Tuning a minibinder against an anti-sigma factor antagonist

One lysine sits in a loop between helical stretches of our target, its long, positively charged side chain a neighbor to several oily ones. The protein is an anti-sigma factor antagonist from Actinomycetota, and its partner here was a helical minibinder of 64 residues.

The target sequence: MDTFGTTASRSNGTAVVAVRGDVDLYTAPRLWEEIDAAIAGTPHELVIDLSGVSFLDSSGLSVLVKAHKRLRPVEGTVVIRGAAEQVYMALEISKLTSVLTVEAPARRSAT

The starting binder: MSEEEDEKVALAVLEALKKKIDEDKDDEGTFIKLLQLKFYLKEQGYEELAKIAEEILIKYINKA

This is the structural model for those sequences.
């Protein structure tokens, strides 16, 4: 059973959406709702903090792509923070590491 | 041959997915299929096709 949750904050043109739990078919729409709300403020930077995420499937990857697509026209950027090794590998396979700003795997980042 | 038939089918699917993207008829299903196909092609050693899939995937990701 998922223990999915999100929190959001905003400061100085940066919106942060922190995610915890699994991102899958059931939870991806909830994540998108939070991200969509954050993007409505047209941030220069949207940080998606994945440090609380243990599992992220293709539904979750699709949400990240959608966020990127929404911010590109207004020159906003998506930054992925705190992805654990498994999640980071999913980002690499999907080529999101080539088009988004993805911070080093959580183990190497001081958080 | 079975390998040649696999490559032929994969190319046709890649072209269909690219066409959807080019015509703004793509959706989340397009992304998921493209990702799955890229993974399959890499696992089978179809390196040229895997590279084509990757290029289409990047095009999709960067499409507004």
């Amino acid at each position: 059973m998922d223990t999915f949750g999100t929190t959001a904050s905003r400061s100085n043109g940066t919106a942060v959406v922190a995610v915890r739990g699994d991102v899958d078919l059931y939870t991806a729409p909830r994540l998108w709702e939070e991200i969509d709300a954050a993007i409505a403020g047209t941030p220069h930077e949207l940080v998606i903090d994945l440090s609380g995420v243990s599992f992220l499937d293709s539904s979750g990857l699709s949400v990240l792509v959608k966020a990127h697509k929404r911010l590109r026209p207004v020159e906003g950027t998506v930054v992925i923070r705190g992805a654990a090794e498994q999640v980071y590998m999913a980002l690499e396979i999907s080529k999101l590491t080539s088009v988004l700003t993805v911070e080093a795997p959580a183990r190497r980042s001081a958080t | 041959m079975s390998e040649e038939e696999d490559e032929k089918v994969a190319l046709a699917v890649l072209e269909a997915l690219k066409k959807k993207i080019d015509e703004d008829k793509d959706d989340e299903g397009t992304f998921i299929k493209l990702l799955q196909l890229k993974f399959y092609l890499k696992e089978q050693g179809y390196e040229e096709l895997a590279k084509i899939a990757e290029e289409i995937l990047i095009k999709y990701i960067n499409k507004a």

Every structure and outcome here was computed, and no affinity was measured. A script chose the mutations, always in the binder, and each variant was compared with the best design so far, the current lead. We began with a design that could not be placed reliably on the target.

The first trial was E28R/F31Y/L35A, which ranked below the current lead for predicted binding. It reversed a charge, added a hydroxyl and shortened a leucine, all in helix 2. Neither design docked convincingly, so contacts offered no explanation.

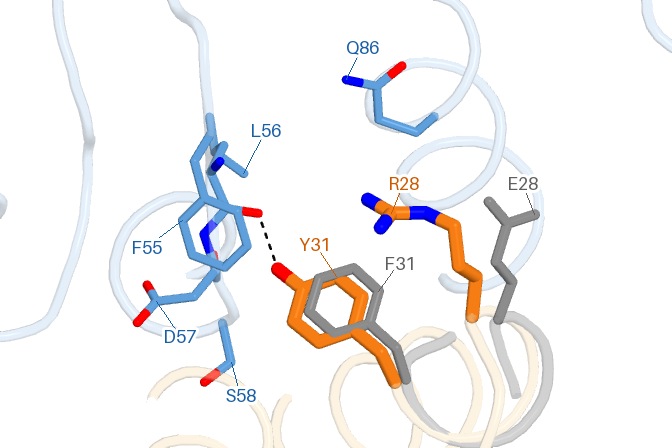
F31Y and E28R near target F55, L56, D57 and S58, with the old binder laid onto the new pose, old side chains gray, new ones orange and target residues blue. Dashes in these pictures mark polar contacts in a single prediction; the text counts only contacts that most of the models share.

Following L35I/E54R/K63R, the target was expected to be bound less well. These mutations reshaped a hydrophobic side chain in helix 2 and put arginines in helix 3 and the tail. The placement stayed uncertain.

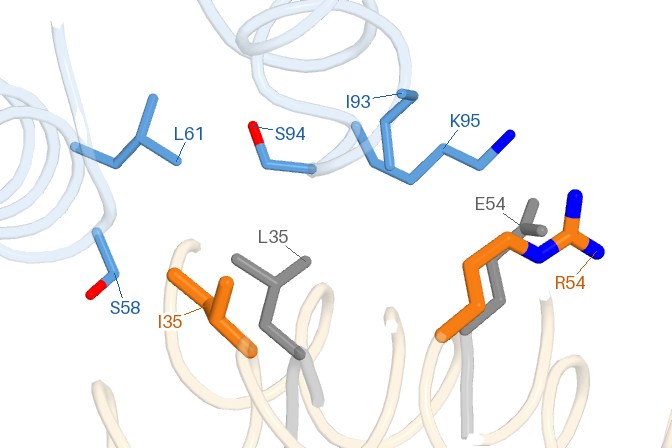
L35I and E54R with target S58, L61, I93, S94 and K95.

For F31Y/I32L/L57Y, the prediction was a loss of affinity. Two tyrosines and a leucine on helices 2 and 3 again left us without a trustworthy complex to interpret.

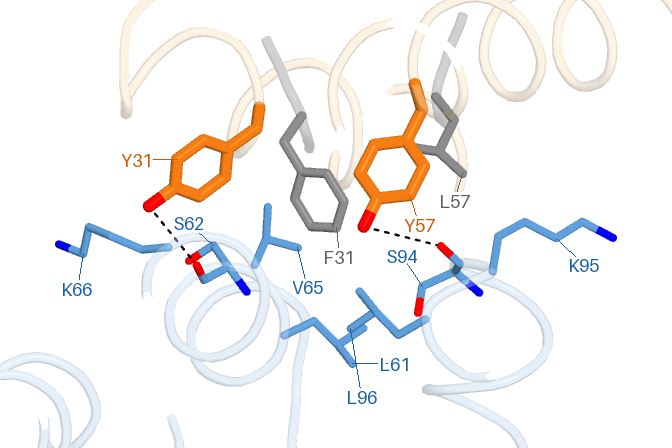
F31Y and L57Y with target L61, S62, V65, S94 and K95.

Relative to the current lead, K63M seemed in the model to leave complex formation about the same. Removing a charge from the tail did not settle the pose.

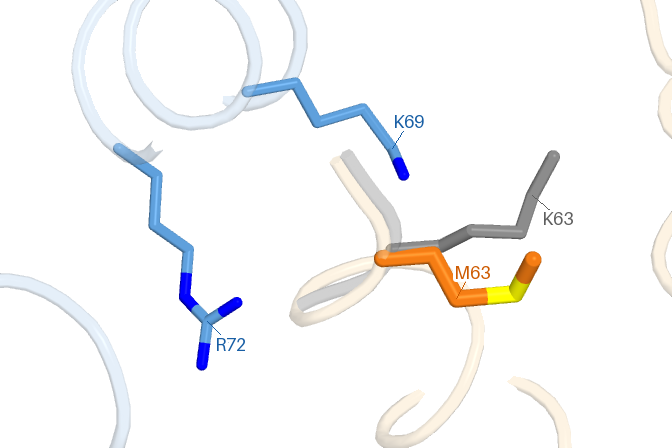
K63M with target K69 and R72.

N62E, at the end of helix 3, left predicted binding roughly as it was. An acid in place of an amide gave no dependable pose either, and the starting design remained the current lead.

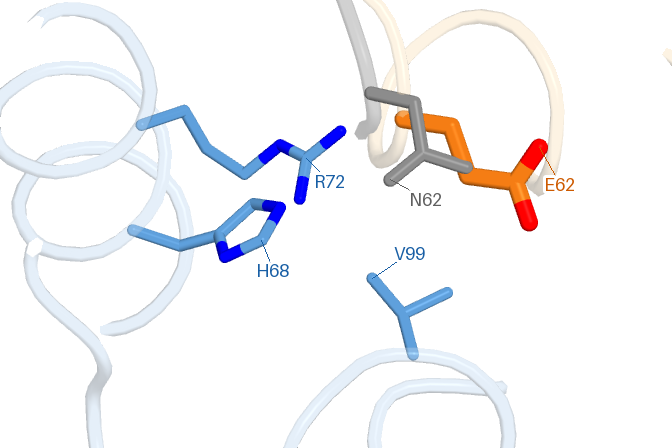
N62E with target H68, R72 and V99.

Benchmarked against that design, E54G ranked far higher for predicted binding and became the current lead. We now had a credible complex, in which this helix 3 glycine just grazed target K95. So faint a contact could hardly explain the gain, and glutamate would ordinarily attract lysine. Perhaps removing the side chain let the helix settle closer, bringing its neighbors onto the target.

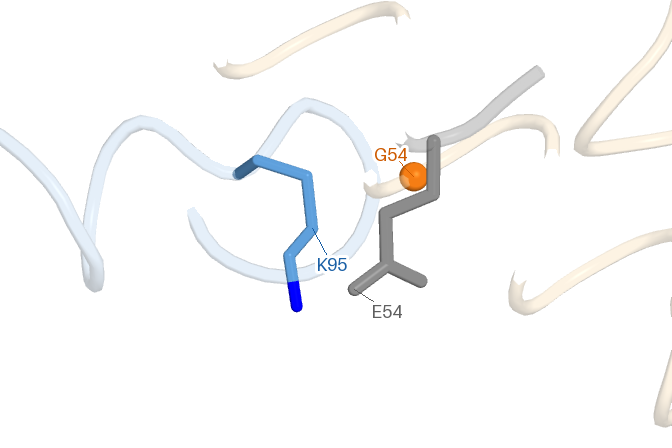
E54G with target K95.

With F39M/A64P, the target was expected to be bound better, and both mutations were carried forward. In helix 2, methionine rested against target I93 as phenylalanine had. At the tail's end, proline brushed target K69, where alanine had made no lasting contact, while binder I61 lost touch with target H68. A flexible methionine may have fitted better, or proline may have steadied the tail, but the trial could not separate them.

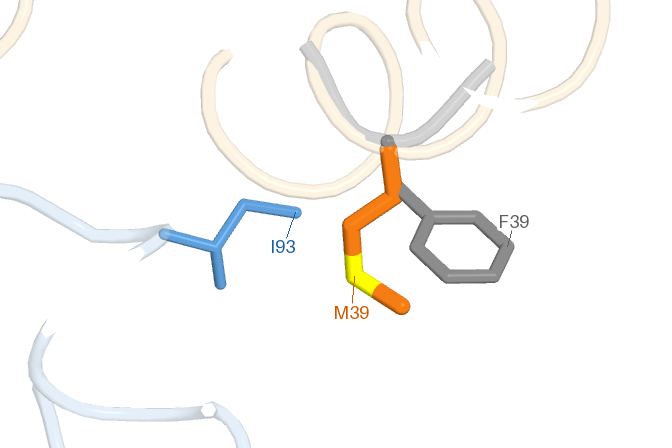
F39M with target I93.

The forecast for F31D/G54S/I61K was a large loss of affinity. Binder F31 had lain against target L61, S62 and V65, and binder I61 against target V65, K95, L96 and V99. The variant could no longer be placed reliably. Charges on these largely oily patches were probably costly, though serine also restored a side chain at position 54, beside target K95.

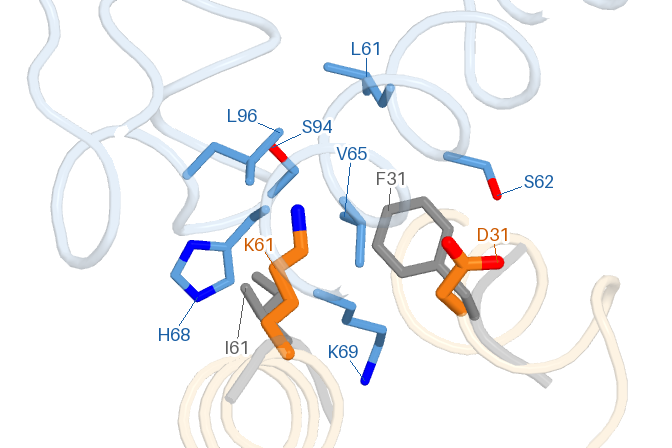
I61K and F31D, laid onto the earlier pose, with target L61, S62, V65, H68, K69 and L96.

K38A/Y60F appeared to strongly disfavor the modelled complex. Binder K38, in helix 2, had hydrogen-bonded to the backbone of target I93, and alanine made no stable contact. In helix 3, phenylalanine kept the tyrosine's packing on target V65 and K69 and its backbone bond to K69. Binder K42 also came away from target I93, so the visible damage centered on that residue.

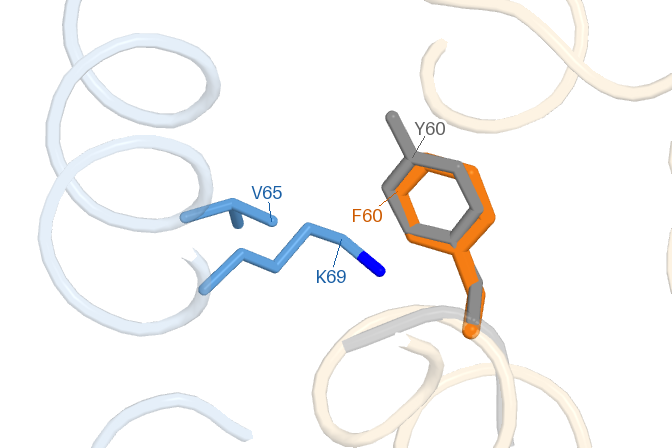
Y60F with target V65 and K69.

I58T/Y60F greatly weakened predicted binding. Binder I58 had leaned on target K95, which the smaller, more polar threonine scarcely reached, while phenylalanine again kept the tyrosine's contacts. Elsewhere, binder E28 gained a salt bridge to target K66 and binder K63 a backbone bond to target R72, but binder N62 lost its bond to target H68, and binder K38 approached the like charge of target K95. Poorer cover for that lysine's hydrocarbon stem was a plausible cause, although the missing tyrosine hydroxyl could also have mattered.

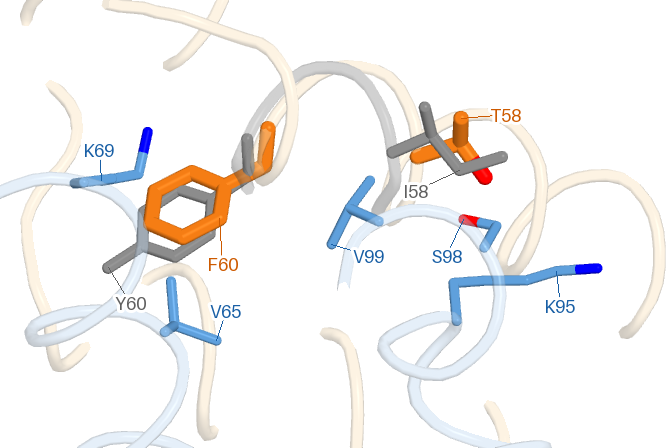
Y60F and I58T with target V65, K69 and K95.

Set against the current lead, L57A/K63H ranked far lower for predicted binding. The helix 3 leucine had spanned target S94 and K95, whereas alanine reached only K95. Histidine preserved the tail's backbone bond to target K69. Binder I61 regained target H68, but binder L35 lost target S58 and I93, and binder K38 lost its hydrogen bond. Shortening the leucine may have unseated the neighboring helix too.

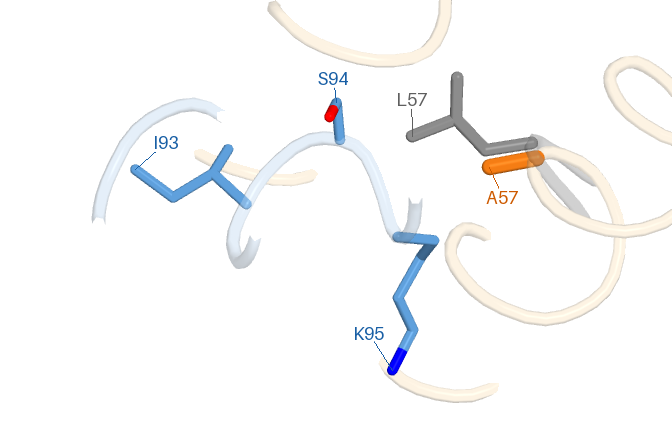
L57A with target I93, S94 and K95.

After E28P/K38A, the target was expected to be held much less well. Binder E28 had touched and hydrogen-bonded to target S62. Proline did neither, and it can also strain a helix. Alanine at 38 only skimmed target I93, without the hydrogen bond. Binder Y60 slipped off target V65, while binder I61 gained a backbone bond to target K69.

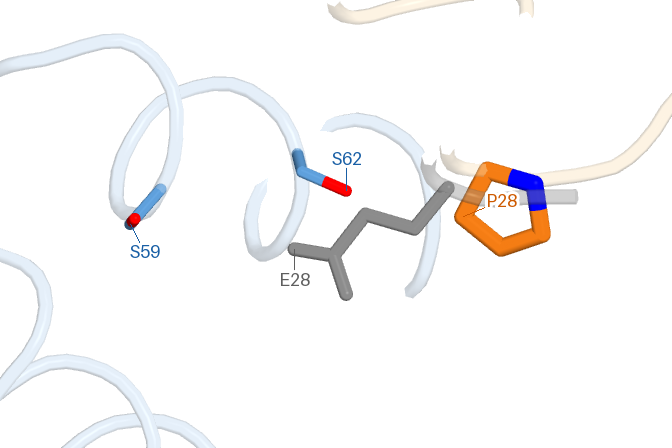
E28P with target S59 and S62.

For K38A alone, the computed outcome was a large drop in affinity. Both the bond to the backbone of target I93 and any steady contact at this position disappeared. Lysine's long arm can deliver an amino group to a backbone carbonyl, which alanine cannot do. This mutation could therefore have accounted for much of the loss in both combinations that contained it.

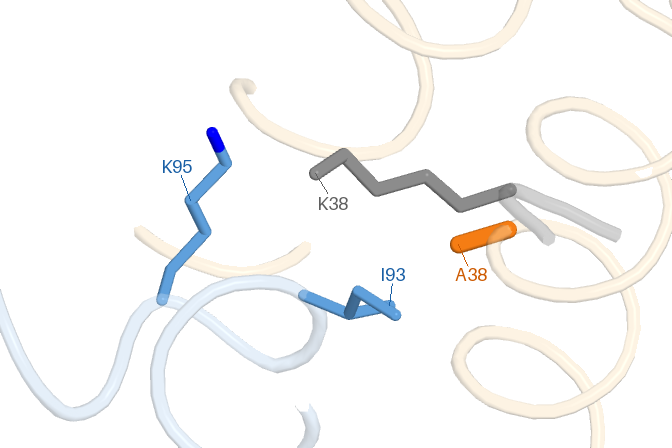
K38A with target I93 and K95.

In the model, F31S/I61D/N62F seemed to work heavily against complex formation. Serine and aspartate replaced the two hydrophobic residues flanking target V65. Phenylalanine replaced an asparagine that had hydrogen-bonded to target H68, made a backbone bond to R72, and touched R72 and V99. No reliable pose survived. As with F31D/G54S/I61K, losing oily side chains at 31 and 61 was a likely cause, though neither was tested alone.

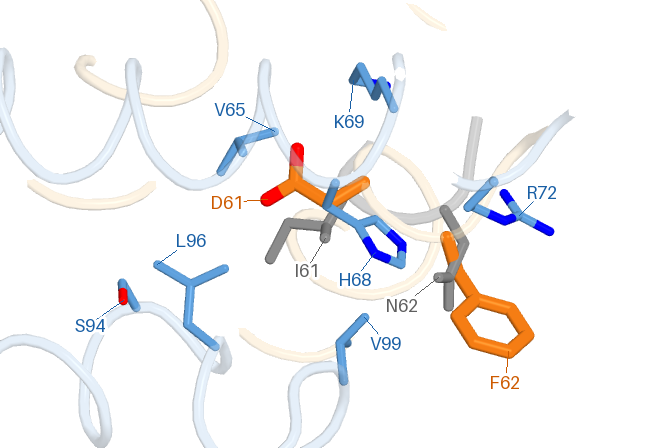
I61D and N62F, laid onto the earlier pose, with target V65, H68, R72, L96 and V99.

K38W/K63F sharply weakened predicted binding. Two lysines, bonded to the backbone of target I93 and, through the binder's own backbone, to target K69, became aromatics, and the pose turned uncertain. Position 63 had kept its bond as histidine, so suspicion fell more on tryptophan, which probably could not reproduce lysine's slender reach.

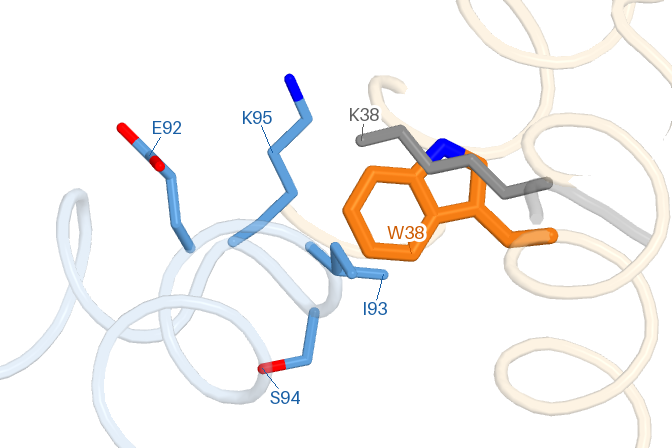
K38W with target E92, I93, S94 and K95.

Compared with the current lead, D6K/L35V/Q36D ranked higher for predicted binding and was kept. Position 6, in helix 1, had no steady target contact before or after. In helix 2, valine retained the leucine's contacts with target S58 and S94 but gave up I93. Aspartate hydrogen-bonded to target S58, where glutamine had made no lasting contact, and binder I32 picked up target S59. Meanwhile, binder K42 left target I93, binder N62 lost its bond to target H68, and binder K38 neared the like charge of target K95. A closer fit around the target's serines may have outweighed these costs, but no single mutation could be credited.

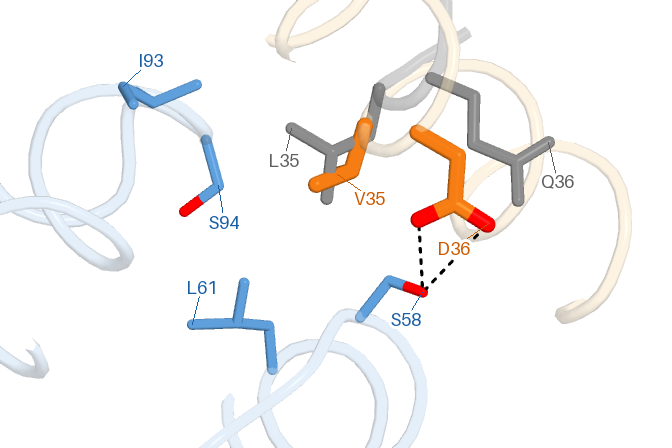
L35V and Q36D with target S58, L61, I93 and S94.

That variant was the best overall. It carried D6K/L35V/Q36D/F39M/E54G/A64P, had a confidently modelled interface, and ranked far above the start for predicted binding.

Its sequence: MSEEEKEKVALAVLEALKKKIDEDKDDEGTFIKLVDLKMYLKEQGYEELAKIAGEILIKYINKP

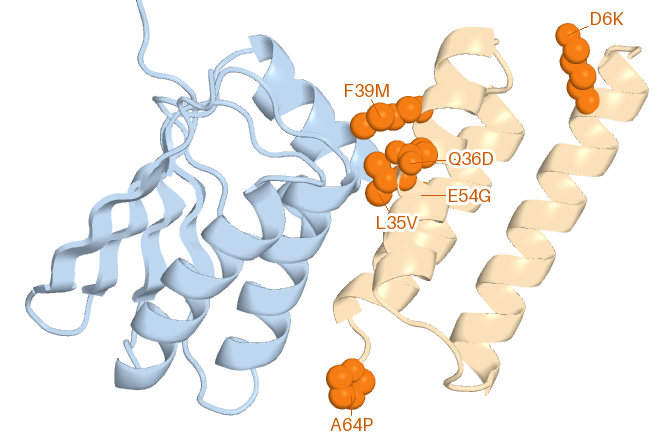
The final complex, with the target pale blue, the binder pale orange and side chains that differ from the start as orange spheres.

So what did this target want? The predictions favored hydrophobic side chains on two binder helices: F31 and I61 around target V65, L57 and I58 against target K95, Y60 over target V65 and K69, and M39 on target I93. Binder I32, V35 and D36 gathered around target S58, the aspartate supplying a hydrogen bond. Binder N62 and K63 held target R72 and K69 through backbone bonds.

The clearest preferences, each tested alone, were glycine over glutamate at binder position 54, and lysine over alanine at 38, where it reached the backbone of target I93. On the less direct evidence of combined mutations, the predictions argued against polar or charged residues at 31 and 61, smaller side chains at 57 and 58, proline at 28, tryptophan at 38, and removing the tyrosine hydroxyl at 60.